Engineer: The target is a VOC domain-containing protein from Pseudomonadota, and its site mixes charged side chains with exposed hydrophobic ones. How does an antibody Fv cover the greasy parts without stranding a charge away from water?

The target sequence: MIEFKWDHLQLCSADAEATAAWFARCLNAEIVRRPGRVDLRIGSINLFITSLASAQTVRPHEEQRQGIDHFGVVVDDLDAAFEHLLRCDAEIVEPVKRVRPGVRACFVRSPGDILVEILERRPAEMTFT

The starting Fv: VH: QVQLQESGPGLVKPSETLSLTCTVSGFPVTSRDNHWVRQAPGKGLEWLGVIHFKGNTYYNTPFTSRLTISVDTSKNQFSLKLSSVTAADTAVYYCARSYHLALLHWGQGTLVTVSS VL: EIVLTQSPDFQSVTPKEKVTITCRASQSVTLHLHWYQQKPDQSPKLLIKHAKELQSGIPSRFSGSGSGTDFTLTINSLEAEDAATYYCQQSQSNIRTFGQGTKLEIK

The two are predicted to dock like this:
């Protein structure tokens, strides 16, 4: 049986250092510098950032396109994480909401308009309805 | 710098459709949520609806049957259509754009009068 | 629908006084409560986002507090230019709502 395992996400950025600094500041990412790129770790997820050759070659994204909509990270306490995100001036784009039983989430906008879902997962709650 | 400007007719006859357009400058219209808010003469602010940056729309409950909000990415505009208007729909209409979920950027507002 | 009720509806105040305006939500909006100022014949202007975050360019005499259902806007030393109508607004729901407004006049 062939097993597929998660390895990494790769980001391209007009400013890899500024993007890495944002993730370190707002999402507490660990930074590992390498020649020509910046590697990050958020828990078990590897995130690699490479610089674009020129910022002038980046077109603004003016229409919805197919592709990755967002990625998600999990925290133990979403209310505490939300207050931390406000302190680091991360742009909140969706409020803290219950998305389904045992799951709350909010969304932030990272550099390059990459959406990040911040989730809290709890054991399924008993519901009396 | 983000700027919003409303445009459309200032006079609409009863039972017709009120149609307004907001032109967004400085950023793509789809980069943030876009809202319509109105204010009848001497009254408070009334939130009408939003087009989410992903394209979903949400309308204030009294308007769900009459209100349509849409986006035109080629012109960098979003629009409001309010059908079957009456004198109660006379108001200053504002377009606005979210930042941090708050309405940071506002148009100047345009008065729409519903009269025969 | 989340109803926001402001108090008072109207207040006549003397310059340099401290002014407090309250906003009560019919259900929790957590910290997703924003305050706006509107002067006559002008568009609304964002003062405070997320209950207590002062918007860039807004004078430090303005402050906000609260969470959940009870929120307060404070003007510590009122200036004549602060004569305006003030609105709270929630963004916890996809269907946003404004409070009814609080009009401040300067004696």
């Amino acid at each position: 049986m062939i097993e597929f395992k998660w390895d990494h996400l790769q980001l391209c950025s007009a400013d890899a250092e500024a993007t890495a600094a944002w993730f370190a500041r707002c999402l507490n990412a660990e930074i590992v510098r390498r020649p020509g790129r910046v590697d990050l770790r958020i828990g078990s997820i590897n995130l690699f950032i490479t610089s674009l050759a020129s910022a002038q070659t980046v077109r603004p994204h003016e229409e919805q396109r197919q592709g990755i909509d967002h990625f998600g990270v999990v925290v133990d306490d979403l209310d505490a994480a939300f207050e931390h995100l406000l302190r680091c001036d991360a742009e909140i784009v969706e409020p803290v909401k219950r998305v389904r039983p045992g799951v709350r989430a909010c969304f932030v906008r990272s550099p390059g308009d990459i959406l990040v879902e911040i989730l809290e997962r709890r054991p399924a709650e008993m519901t009396f309805t | 710098q983000v700027q919003l400007q409303e445009s459309g007719p200032g006079l609409v006859k009863p039972s017709e459709t009120l149609s307004l357009t907001c032109t967004v400058s400085g950023f793509p219209v789809t980069s943030r949520d876009n809202h319509w808010v109105r204010q009848a003469p001497g009254k408070g602010l009334e939130w009408l609806g939003v087009i989410h940056f992903k394209g979903n729309t949400y309308y204030n409950t009294p308007f769900t049957s009459r209100l349509t909000i849409s986006v035109d990415t080629s012109k960098n505009q979003f629009s409001l259509k309010l059908s079957s208007v009456t004198a109660a729909d006379t108001a200053v209409y504002y377009c606005a754009r979210s930042y941090h979920l708050a309405l940071l950027h506002w148009g100047q507002g345009t008065l729409v009068t519903v009269s025969s | 629908e989340i109803v926001l009720t402001q108090s008072p509806d109207f207040q006549s105040v003397t310059p340099k006084e401290k002014v407090t305006i309250t906003c009560r939500a019919s259900q929790s909006v957590t910290l997703h409560l924003h305050w706006y100022q509107q002067k006559p014949d002008q568009s609304p202007k964002l003062l405070i986002k997320h209950a207590k975050e002062l918007q860039s360019g807004i004078p430090s005499r303005f402050s906000g507090s609260g969470s959940g259902t009870d929120f307060t806007l404070t003007i510590n030393s009122l200036e004549a230019e602060d004569a305006a109508t003030y609105y709270c607004q929630q963004s916890q729901s996809n269907i946003r709502t404004f409070g009814q407004g609080t009009k401040l006049e300067i004696k």

Analyst: Every structure here, and every verdict on binding, comes from computation rather than measurement. H: and L: mark the binder's heavy and light chains, each numbered sequentially, while target residues have no prefix.

Engineer: What happens with H:L101H and L:Q92V, in the two CDR3 loops?

Analyst: The pair is computed to be unfavorable. Neither this variant nor the start docks reliably, so no contact explains why. The start stays.

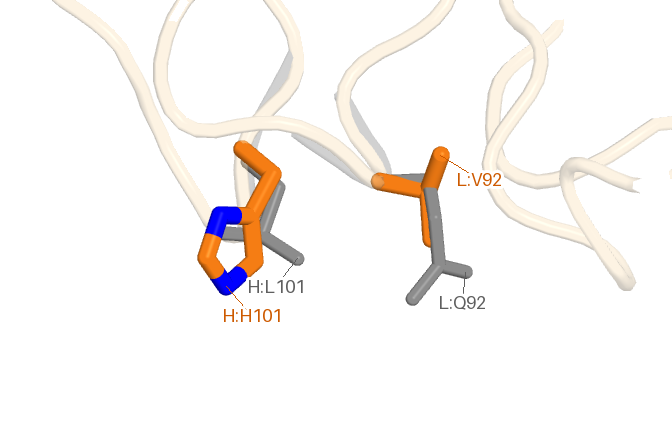
H:L101H and L:Q92V, old side chains gray and new orange, with the old binder overlaid on the new pose and no target residue (otherwise blue) near enough to draw. Throughout, dashed lines are the polar contacts of just the one model drawn; the text counts only contacts that most of the models share.

Engineer: And L:E53F, in CDR-L2?

Analyst: It is computed to be favorable and is kept. A defined pose emerges, with the ring against L86 and R87. Trading a carboxylate for a hydrophobic group plausibly suits that leucine and its acidic surroundings.

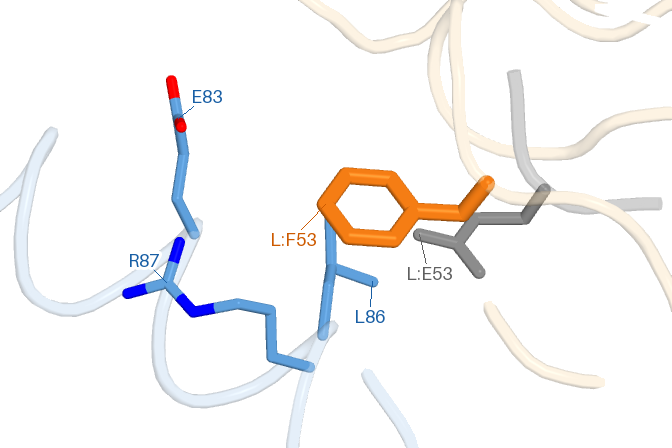
L:E53F with target E83, L86 and R87.

Engineer: What about L:H32S, in CDR-L1?

Analyst: This replacement is computed to be favorable, so it carries forward. Histidine lies against F82 and P95 and hydrogen-bonds to the V96 backbone, whereas serine only grazes P95. H:L101 also loses a backbone hydrogen bond with I92, and L:H50 leaves F82. These losses do not explain the gain.

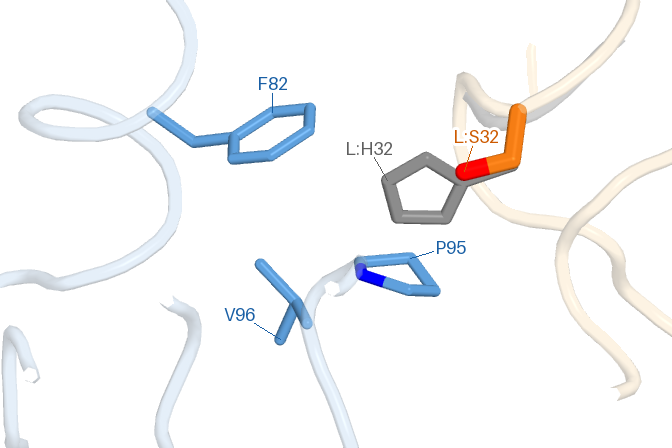
L:H32S with target F82, P95 and V96.

Engineer: How does H:H52R, in CDR-H2, fare?

Analyst: Arginine is computed to be favorable and joins the best design so far. A hydrogen bond to E94 becomes a salt bridge, and a hydrogen bond to the V93 backbone appears. The guanidinium group probably helps by serving both partners.

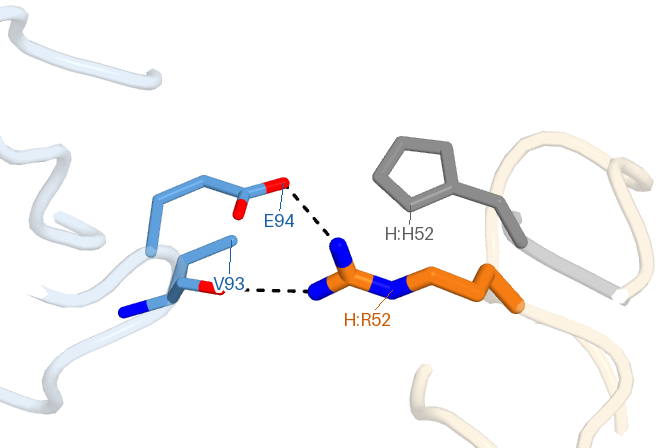
H:H52R with target V93 and E94.

Engineer: Suppose that loop takes H:R52K and H:F53Y.

Analyst: Together they are computed to be unfavorable and are dropped. Lysine keeps the E94 salt bridge but loses the backbone bond; tyrosine keeps phenylalanine's contact with L115 but not with V93. Either loss could be responsible.

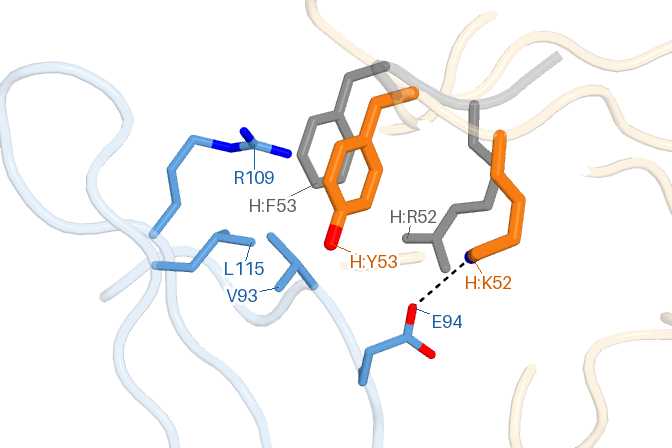
H:R52K and H:F53Y with target V93, E94, R109 and L115.

Engineer: What does H:Y99K do in CDR-H3?

Analyst: It is computed to be neutral, so tyrosine stays. Lysine still rests on E91 but lacks the hydrogen bond to D89, suggesting that bond is dispensable. The hydrogen bond from H:H100 moves from the I92 backbone to that of A90.

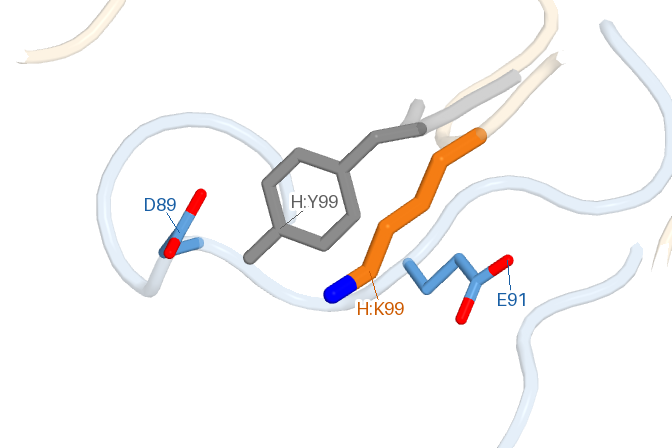
H:Y99K with target D89 and E91.

Engineer: And a larger ring in CDR-L2, L:F53W?

Analyst: That too is computed to be neutral, and is not adopted. Tryptophan retains L86 and exchanges R87 for E83, with no evident benefit from its bulk.

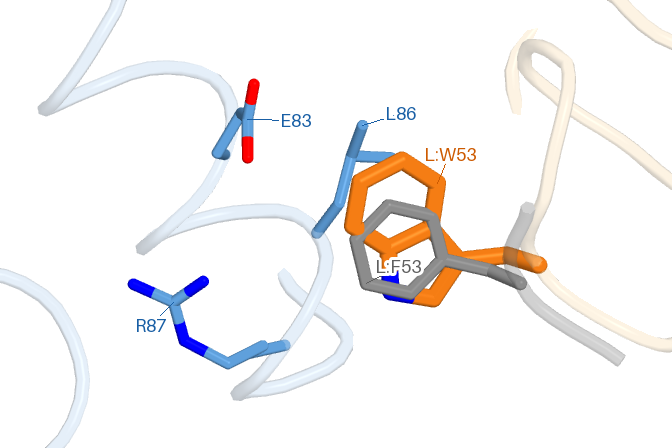
L:F53W with target E83, L86 and R87.

Engineer: What about H:K54Y in CDR-H2 with L:S32M in CDR-L1?

Analyst: This step is computed to be strongly unfavorable and is discarded. Lysine's salt bridge to D69 gives way to glancing contacts with V58, R59, P60 and E94. Methionine settles against F82 and P95, while L:H50 leaves I92 and H:H100 again switches to A90. The lost charge pair is a likely cause, but neither replacement is isolated.

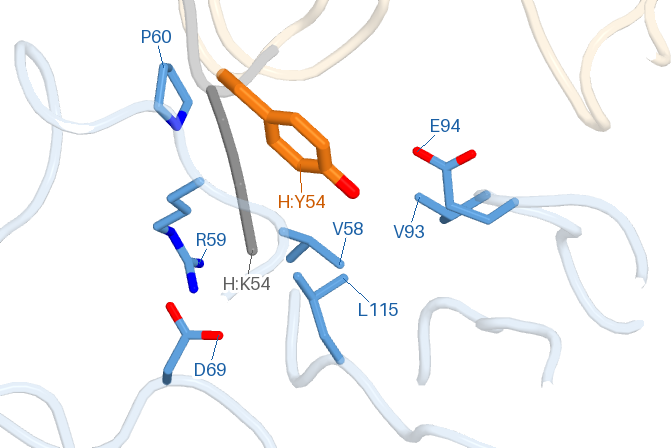
H:K54Y with target V58, R59, P60, D69 and E94.

Engineer: How about H:H100S in CDR-H3 with L:F53T?

Analyst: The combination is computed to be favorable and becomes the best design so far. Serine keeps the E91 contact and the I92 backbone bond, giving up histidine's contacts with D89 and A90. Threonine loses R87 and merely brushes L86. The pose shifts: L:L31 moves from E83 to L86, L:K52 loses its E83 salt bridge, and framework residue L:K49 gains one with D89. Smaller side chains may permit this reseating.

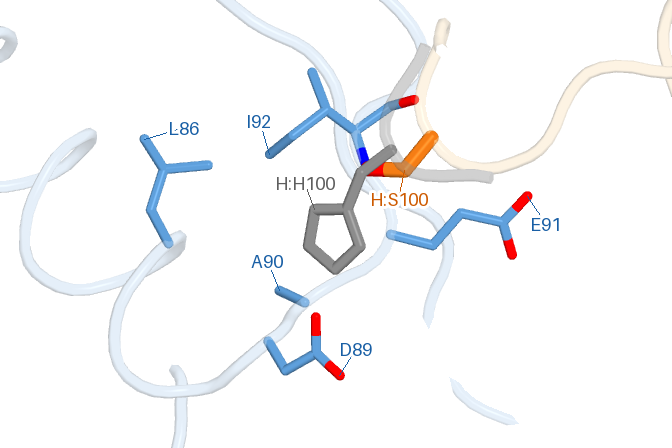
H:H100S with target D89, A90, E91 and I92.

Engineer: What follows from H:S100M?

Analyst: Methionine is computed to be unfavorable, so serine remains. It touches E91 and I92 but has no hydroxyl for the backbone bond. The L:K49 salt bridge also goes, and L:L31 returns to E83. A new hydrogen bond from H:T30 to the H61 backbone apparently cannot compensate.

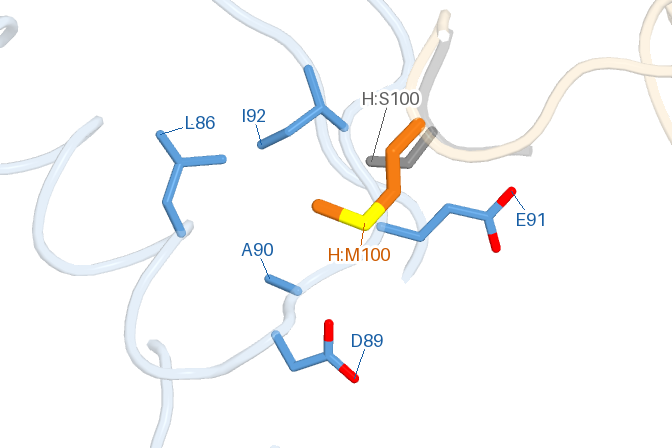
H:S100M with target D89, E91 and I92.

Engineer: And H:F53L, in CDR-H2?

Analyst: It is computed to be unfavorable and is set aside. Phenylalanine covers V93 and L115, while leucine only skims R109. This hydrophobic patch seems to need the ring's reach and shape.

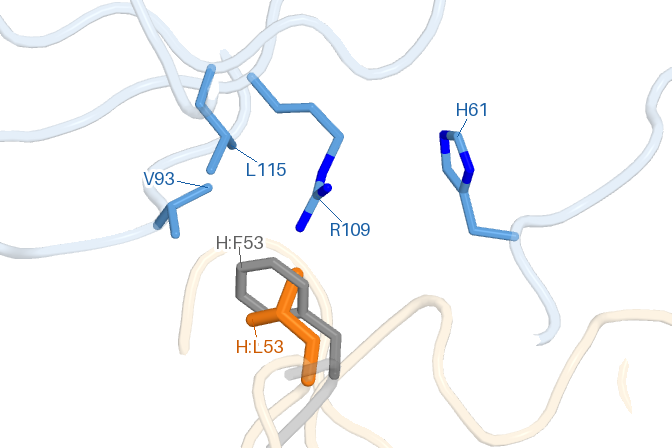
H:F53L with target V93, R109 and L115.

Engineer: What of H:T30D in CDR-H1 with H:L101I in CDR-H3?

Analyst: The pair is computed to be neutral and is not retained. Aspartate stays peripheral, grazing E62 as well as H61. Isoleucine preserves leucine's contacts with I92 and P95 and adds V93, so either hydrophobe appears to fit.

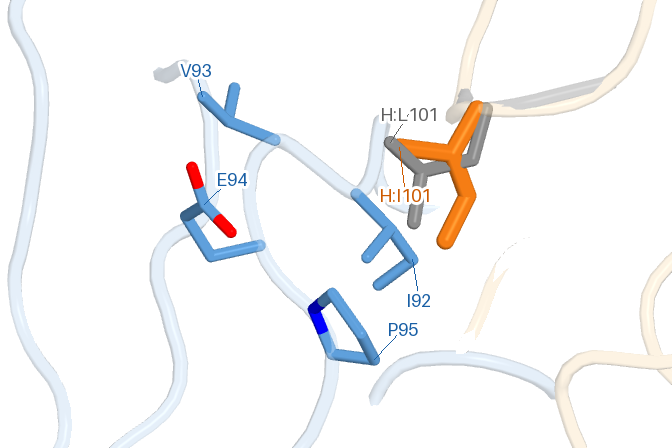
H:L101I with target I92, V93 and P95.

Engineer: How does H:R32N, in CDR-H1, come out?

Analyst: Asparagine is computed to be strongly unfavorable, and arginine stays. Arginine forms salt bridges with E91 and D113 and lies against R109 despite their like charges. The shorter, uncharged asparagine offers only a hydrogen bond to E91. Losing those bridges probably drives the penalty.

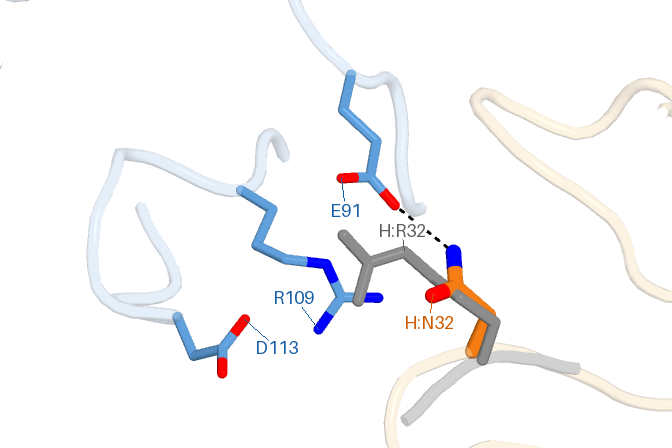
H:R32N with target E91, R109 and D113.

Engineer: What if L:T53F puts the CDR-L2 ring back?

Analyst: The reversal is computed to be neutral, leaving threonine in place. Contacts with L86 and R87 return, as does the salt bridge from L:K52 to E83, without net benefit. That points to H:H100S as the source of the earlier paired gain.

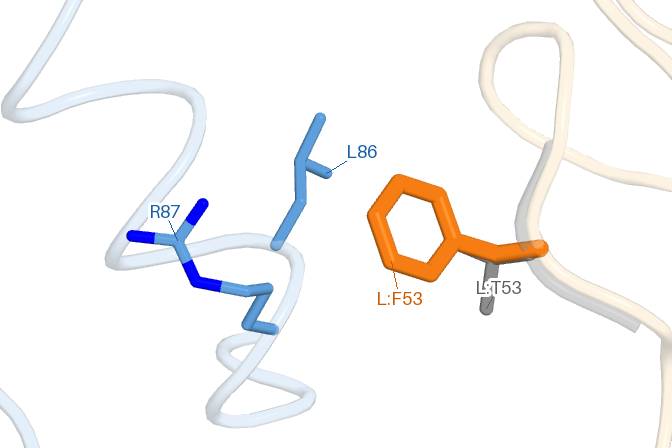
L:T53F with target L86 and R87.

Engineer: And H:R32G with H:L101E?

Analyst: This step is computed to be strongly unfavorable, and neither is kept. Glycine has no stable contact to replace arginine's bridges. In a different pose, glutamate pairs with R98 and leans on R104, abandoning leucine's I92 and P95 patch. Both replacements plausibly contribute.

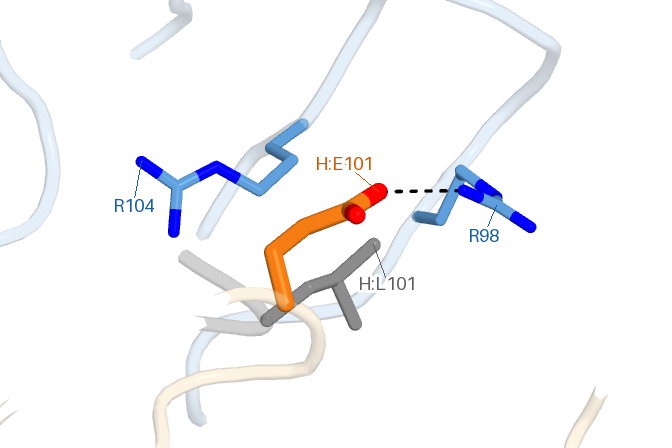
H:L101E with target R98 and R104, the old binder overlaid on the new pose.

Engineer: What about H:S31M in CDR-H1 with H:L101H?

Analyst: They are computed to be unfavorable and are dropped. Methionine reaches D113, where serine only brushed R109. Histidine keeps P95, contacts V93 and bonds to its backbone, but leaves I92. A polar ring may suit this patch poorly, though H:L101H never appears alone.

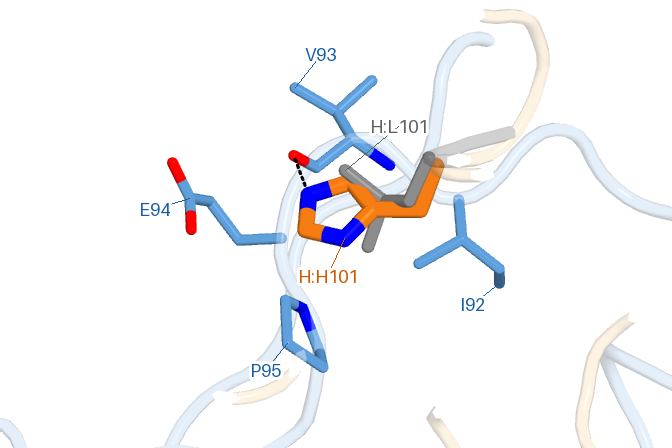
H:L101H with target I92, V93 and P95.

Engineer: And H:L101I with L:S93E, in CDR-L3?

Analyst: The result is computed to be neutral, so the best design so far stands. Isoleucine again adds V93 to I92 and P95, and neither serine nor glutamate engages the target consistently.

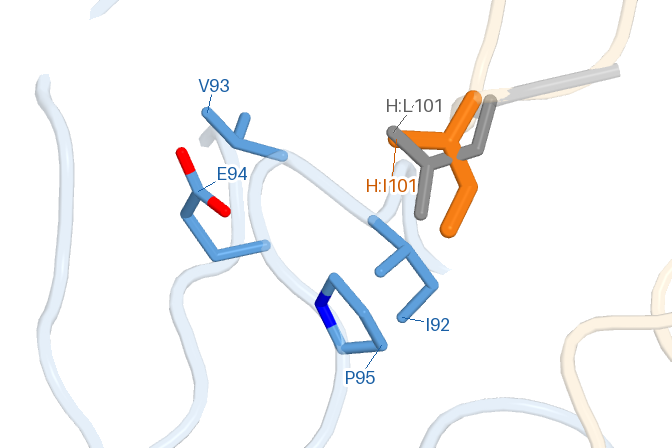
H:L101I with target I92, V93, E94 and P95.

Engineer: Which design ranks highest overall?

Analyst: The one carrying H:H52R, H:H100S, L:H32S and L:E53T relative to the start. Its predicted binding is far more favorable than the start's, with moderate confidence in the modelled interface.

Its sequence: VH: QVQLQESGPGLVKPSETLSLTCTVSGFPVTSRDNHWVRQAPGKGLEWLGVIRFKGNTYYNTPFTSRLTISVDTSKNQFSLKLSSVTAADTAVYYCARSYSLALLHWGQGTLVTVSS VL: EIVLTQSPDFQSVTPKEKVTITCRASQSVTLSLHWYQQKPDQSPKLLIKHAKTLQSGIPSRFSGSGSGTDFTLTINSLEAEDAATYYCQQSQSNIRTFGQGTKLEIK

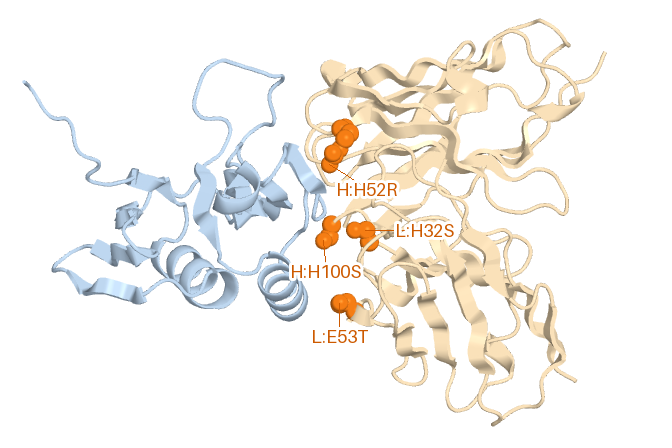
The whole final complex, target pale blue and binder pale orange, with side chains that differ from the start as orange spheres.

Engineer: So what does this target want from a binder?

Analyst: The predictions favor positive side chains facing its acids: H:R32 at E91 and D113, H:R52 at E94, and probably H:K54 at D69 and L:K49 at D89. They favor phenylalanine at H:53 over V93 and L115, leucine or isoleucine at H:101 over I92 and P95, and a small hydrogen-bonding serine at H:100 beside the I92 backbone.

In the light chain, L:L31 and L:H50 cover F82, L86 and I92 between them, and L:Q92 bonds to the V96 backbone. Serine is preferred to histidine at L:32, while L:53 accepts threonine or an aromatic ring, with glutamate disfavored.

The predictions argue against removing the heavy chain's salt bridges, shrinking H:F53, enlarging H:S100 or, less certainly, making H:101 polar. Extra contacts alone do not reliably improve predicted binding.